# Fitting a two-helix minibinder to a bacterial regulator

A phenylalanine sits among leucines, alanines and a tyrosine on one helix of our target, a putative transcriptional regulator from bacteria. Its ring belongs to a long, greasy surface edged with charged residues, and a 67-residue minibinder is modelled with two helices lying across that surface.

Target sequence: MLPVKRQNLGELEMAVLEHLWTSASGDAKGVHKSIGTQRGISLNTIQSTLERLFRKQLLKREKISHSYVYSPSVQRGELMTQLIDDVVKTLSGGKTDYLLSAFIDYAAREDESSLDRLEQLIAQRRADEPSDKNE

Starting binder: STPNEELLKILLMFKEFLEMQIAGNERAVAETGSEDYKEDLAEVKWAHRDTRNIIDFVRRAIAEENQ

Predicted complex (target, then binder):
Amino acid sequence: MLPVKRQNLGELEMAVLEHLWTSASGDAKGVHKSIGTQRGISLNTIQSTLERLFRKQLLKREKISHSYVYSPSVQRGELMTQLIDDVVKTLSGGKTDYLLSAFIDYAAREDESSLDRLEQLIAQRRADEPSDKNE
Amino acid sequence: STPNEELLKILLMFKEFLEMQIAGNERAVAETGSEDYKEDLAEVKWAHRDTRNIIDFVRRAIAEENQ
């Protein structure tokens, strides 16, 4: 089992992140007014959600006066990359380490264009990045 | 199509693949009771849940590209 630190994002956590990606920053009262009131969610629940996201390193915070102002520490694309990395590590590091290779074989059998699609994505990323380490 | 649209196609295929692996591991657990298959099932279920979340993010990114 993976460490308990890694958790799937719940609906409220996603809503809070989406709000902060749009608004750039906010305190608990501002987030509560924006997404909590309409959903029937208490200020305390919003505060707990912000704290959980901060502990997951998805938000950063600064104490201003007597309250915290939260802002995203990662953008939507960076979180997507982290989730993909977590999937890869889960499937590569345990008793299921064969599954990624098996998926490539499955994808090729299901739709031969899948390999071309994967190749195009890899090529684009190499064109956009500095060279990787030689090993 | 855009890179995010191409990624979505691959992710949907991966999700289907994981669903097949879940069904296979569920059958193996039912037939054997093996703790090894139970551990494999838990890992594949975790990956499936993460893949669903990734799909949601990619769909939202595509929606924003089309605005």

All structures and outcomes here are computed predictions, not laboratory measurements. Each mutant makes one or more swaps in the parent sequence, meaning the best design so far, and replaces it only by ranking higher.

## The aromatic patch and the methionine patch

The first mutant carries K9→Q, F17→W and V58→L. Introduced into the starting binder, these swaps impair predicted binding. Beforehand, binder F17 rests on that phenylalanine, target F103, along with L99, A102 and Y106. Binder K9 lies against the like-charged target R117, and binder V58 grazes target M80. The mutant cannot be placed reliably on the target. Tryptophan may be too bulky here, but the swaps cannot be judged separately.

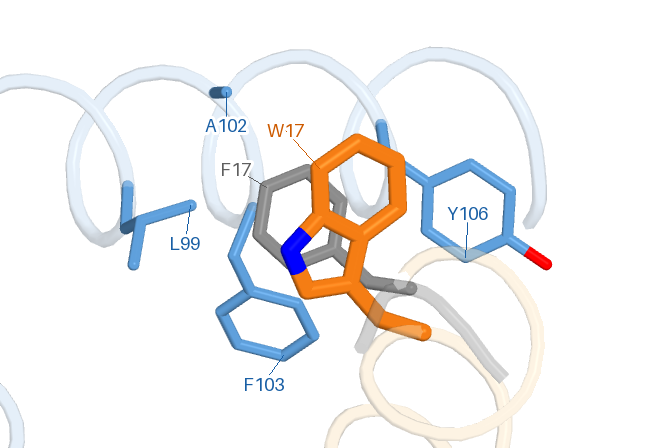
F17→W beside target L99, A102, F103 and Y106, with the old side chain in gray, the new in orange and target residues in blue. The close-ups each come from a single predicted structure, whose polar contacts are dashed; the text counts only contacts that most of the models share.

Next the binder is changed by F57→I. What follows is a large enhancement in predicted binding. The old ring touches target M14, W21, R76, L79, M80 and L83, and isoleucine lets go of W21 and L83 while keeping the rest. A compact, branched side chain may sit more comfortably by these methionines, even though it reaches less of the surface. This mutant becomes the parent sequence.

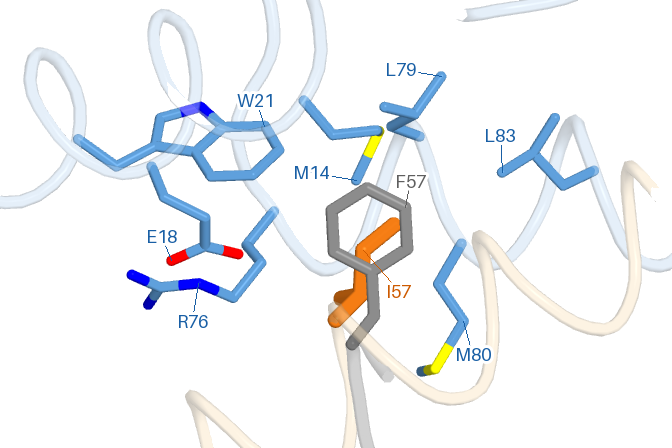
F57→I among target M14, W21, R76, L79, M80 and L83.

## The hydrophobic floor and its acidic neighbors

With A47→Y in place, modelled binding is far weaker than for the parent sequence. The alanine's methyl group sits against target L91, whereas the tyrosine mutant finds no dependable binding position. There is probably too little room for a ring, and A47 stays.

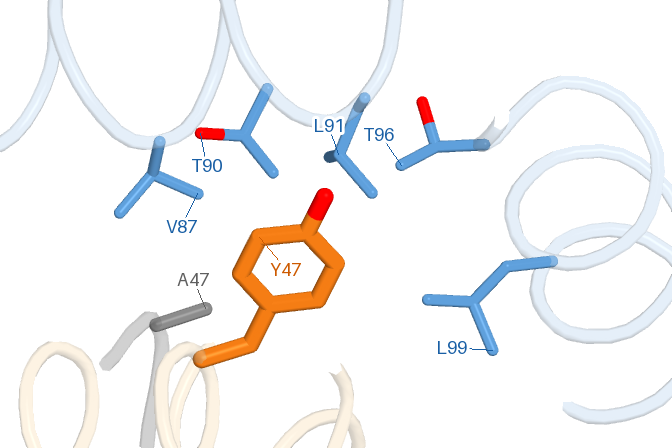
A47→Y near target V87, T90, L91, T96 and L99.

Swapped into the parent sequence, M13→R impairs predicted binding. Methionine lies on target F103, A107 and E110. Arginine keeps only F103 of these and forms a salt bridge with target D111. Elsewhere, binder R52 pairs with target E11, and binder D50 leaves target V87. The new charge pairs apparently do not repay the lost packing, so M13 is kept.

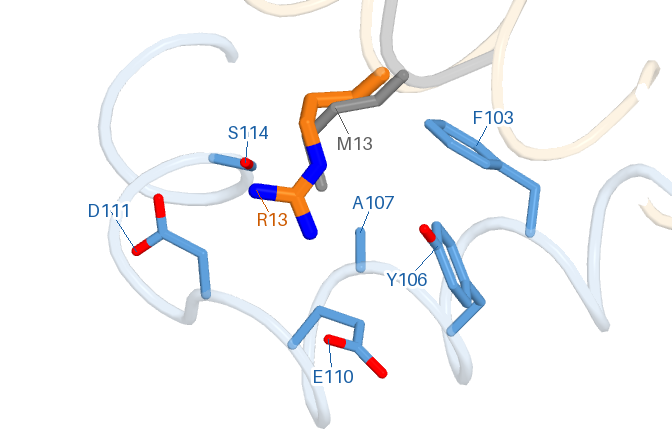
M13→R beside target F103, Y106, A107, E110 and D111.

The binder is changed by D50→K, and the expected result is weaker binding. Aspartate sits on target L83 and V87, close to the negative D86, so a positive charge looks sensible on paper. Lysine keeps that packing and hydrogen bonds to the backbone of target Q7, but makes no salt bridge with D86. Binder W46 trades its hydrogen bond to D86 for one to the backbone of target R6, while binder D40 and E43 lose packing. Disturbing these neighbors may outweigh any relief from repulsion.

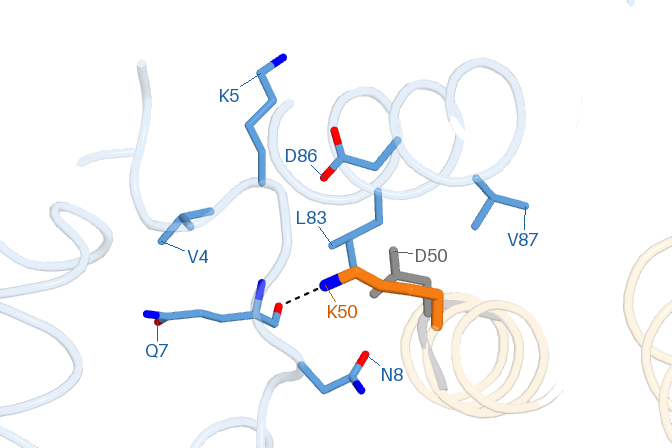
D50→K near target Q7, N8, L83, D86 and V87.

## The tip of the second helix

With V44→A, R60→K and E64→Y in place, predicted binding is far weaker than for the parent sequence. In the parent, binder V44 brushes target L91, T96 and L99, binder R60 leans on target E18, and binder E64 forms a salt bridge with target R76. No trustworthy complex emerges for the mutant, so its contacts cannot tell us which swap is responsible.

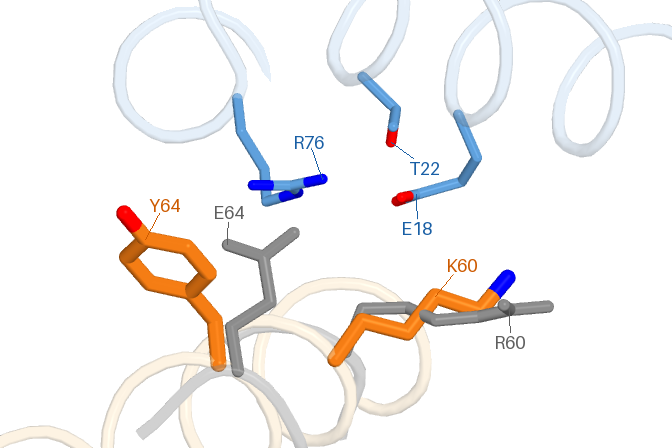
R60→K and E64→Y beside target E18, T22 and R76.

Made on its own, the A61→L swap boosts computed binding. Alanine has no consistent contact with the target, but leucine reaches target R76 and M80, and binder R60 also settles against R76. The longer side chain seems to extend the hydrophobic patch around binder I57 by a helical turn. L61 joins I57 in the parent sequence.

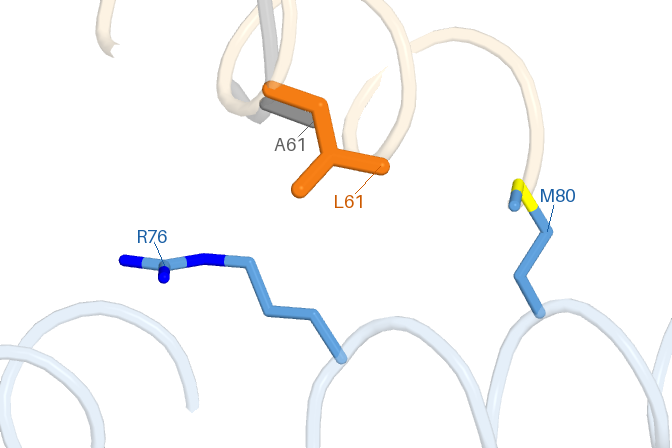
A61→L next to target R76 and M80.

The binder is changed by Q21→H, R60→K and L61→K. What follows is a large impairment of predicted binding. Histidine touches target L99 as glutamine does. Binder K60 stays against target E18 but loses the salt bridge and the contact with target R76, while binder K61 only skims target R76 and M80. Lysines near a positive arginine plausibly loosen this end, though no swap is isolated.

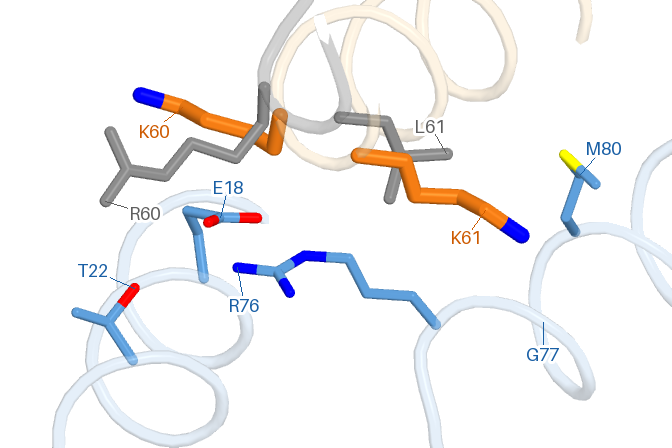
R60→K and L61→K near target E18, R76 and M80.

## The middle of the interface

With N4→Q, F14→I and W46→Q in place, binding is predicted to be far weaker than for the parent sequence. Binder W46 lies against target R6, N8 and T90 and hydrogen bonds to N8 and D86; glutamine holds none of these. At binder position 14, isoleucine keeps target V87 and F103 but exchanges L100 for L91. Binder Q4 gains a contact with target M80, and the whole binder shifts. Losing the large aromatic side chains is a likely cause, although their shares are unknown.

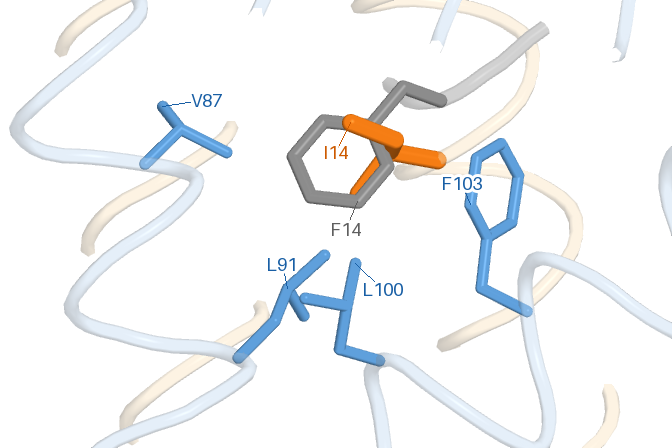
F14→I among target V87, L91, L100 and F103.

Swapped into the parent sequence, E43→D does not appreciably alter predicted binding. Both acids touch target T90, and binder R49 picks up a hydrogen bond to target N8. Length seems to matter little here, and the parent keeps E43.

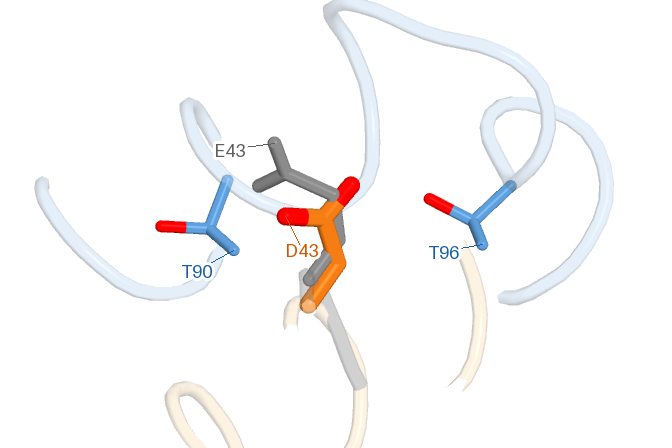
E43→D beside target T90 and T96.

The binder is changed by L7→K, F17→H and L18→M, and modelled binding falls sharply. In the parent, binder L7 sits on target M80 and L121, binder F17 covers the aromatic patch, and binder L18 just reaches target L91. The mutant's placement is too uncertain to read contacts from. A charge and a polar ring probably suit these greasy surfaces poorly, but neither is tested alone.

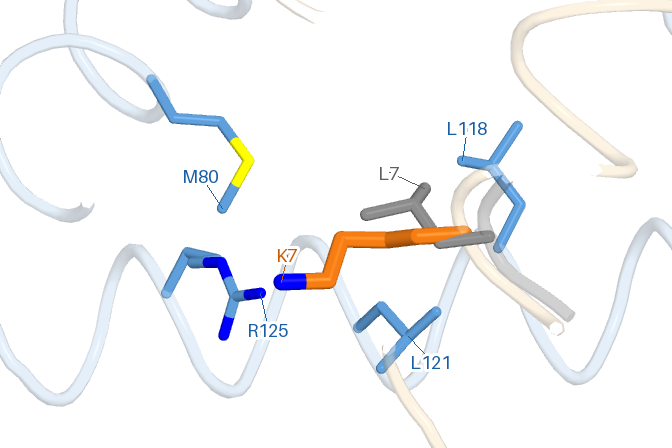
L7→K near target M80, L118, L121 and R125, with the mutant overlaid on the parent's pose.

## The target's loops

With R49→Y, R52→N and R60→K in place, predicted binding is weaker than for the parent sequence. Tyrosine keeps the contact with target N8 and adds packing and a backbone hydrogen bond at target L9. However, binder positions 52 and 60 lose their salt bridges to target E11 and E18, and binder W46 lets go of target D86 and T90. Together, the losses appear to outweigh the gains.

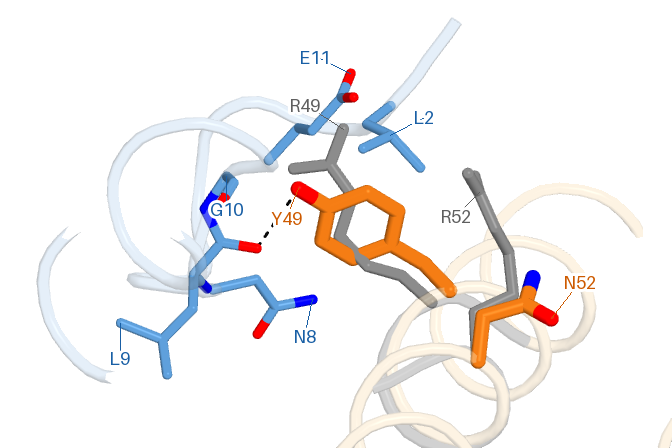
R49→Y and R52→N beside target N8, L9, G10 and E11.

Swapped in together, D40→I, E43→D and D50→T boost predicted binding. Binder I40 adds target K95 to the existing contact with T96. Binder D43 stays on target T90 and gains a salt bridge with target R6. Binder T50 gives up a hydrogen bond to target N8, but rests on L83 as well as V87 and removes a negative charge beside D86. Binder W46 adjusts, hydrogen bonding to the backbone of target Q7.

A small, neutral threonine may fit where both aspartate and the long lysine are awkward. Still, only E43→D has been tried alone, with no clear effect, so the credit belongs to the set. All three swaps enter the parent sequence.

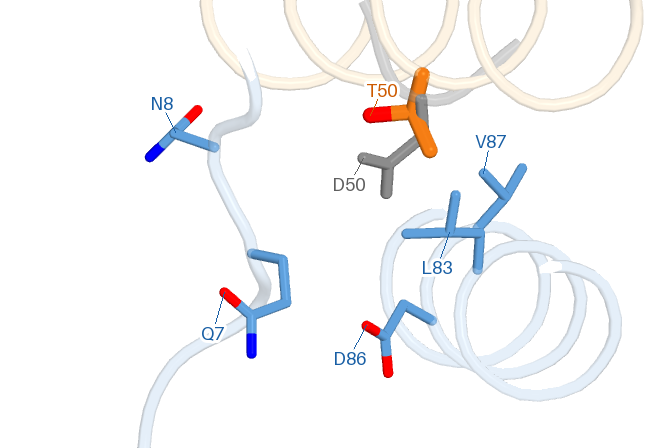
D50→T among target Q7, N8, L83, D86 and V87.

## The positively charged rim

The binder is changed by I10→S, V58→I and E64→W, with no net effect on predicted binding. Serine drops the isoleucine's contacts with target F103 and R117, keeps L118 and hydrogen bonds to the backbone of S114. Binder position 58 stays on target M80, while binder W64 forfeits the salt bridge with target R76. The swaps may each be mild or may cancel out, and none is carried forward.

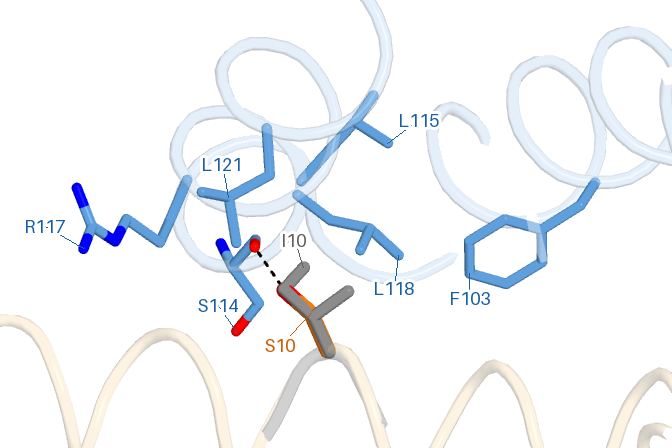
I10→S near target F103, S114, R117 and L118.

With D36→W in place, computed binding is about the same as for the parent sequence. Aspartate both touches target K95 and pairs with its charge, whereas tryptophan only touches it. Added packing, including binder E39 against the same lysine, may offset the lost salt bridge. D36 stays.

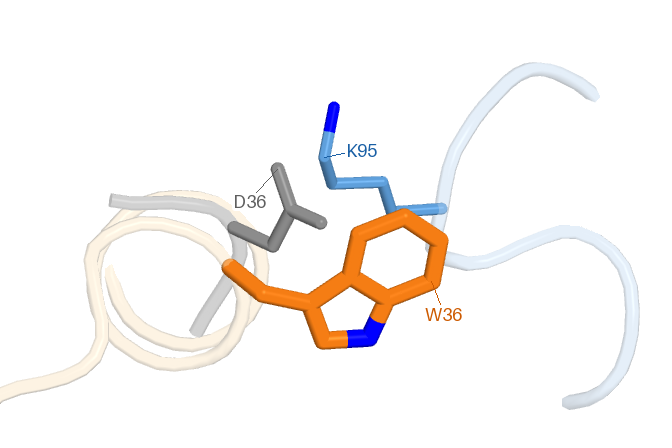
D36→W beside target K95.

Swapped into the parent sequence, I10→M leaves expected binding essentially unchanged. Methionine keeps target F103 and R117 and trades L118 for S114 and L121. This spot seems to accept more than one shape, and I10 is retained.

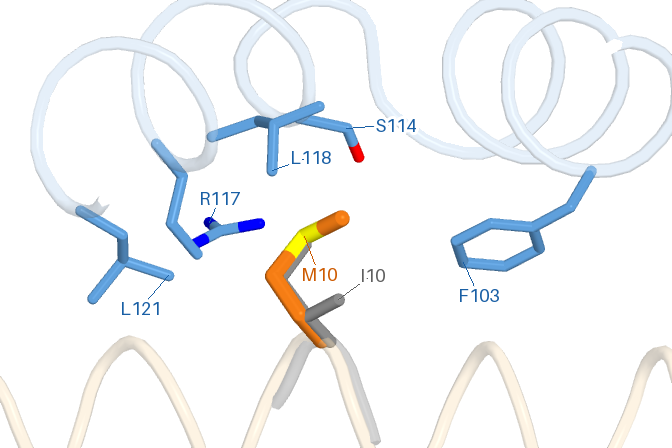
I10→M among target F103, S114, R117, L118 and L121.

## What this target wants from a binder

The best design overall carries D40→I, E43→D, D50→T, F57→I and A61→L. Its interface is modelled with confidence, and its predicted binding is far better than the starting binder's.

Final binder: STPNEELLKILLMFKEFLEMQIAGNERAVAETGSEDYKEILADVKWAHRTTRNIIDIVRRLIAEENQ

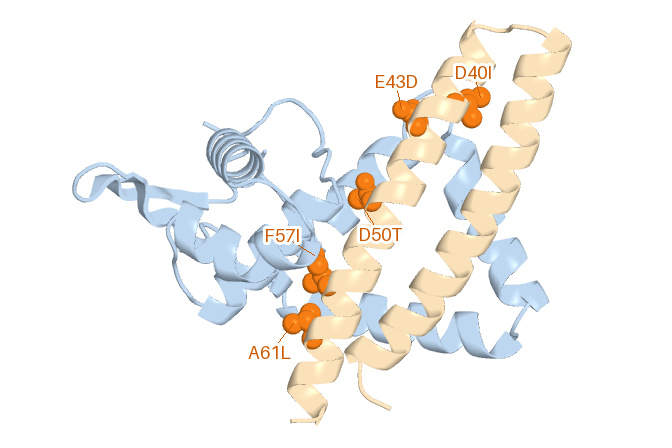
The final complex, with the target in pale blue, the binder in pale orange and side chains that differ from the start as orange spheres.

On the binder's first helix, the predictions favor a hydrophobic face: M13, F14 and F17 around target F103, and binder L7 against target M80 and L121. Methionine beats arginine at position 13, while the evidence for the others comes from combined swaps. Position 10 is more forgiving.

On the second helix, the clearest preferences are isoleucine over phenylalanine at 57 and leucine over alanine at 61, both facing target R76 and M80, and a small residue at 47 against target L91. With less certainty, the predictions favor tryptophan at binder position 46, the combination of I40, D43 and T50, and arginines at 52 and 60 to pair with target E11 and E18. Every mutant containing R60→K ranks lower, but each carries other swaps too.

The predictions disfavor a bulky ring at binder position 47, arginine at 13, lysine at 50, and combinations that strip aromatic side chains or put charges on the greasy face. In these models, a new salt bridge or hydrogen bond is no guarantee of improvement when the packing around it suffers.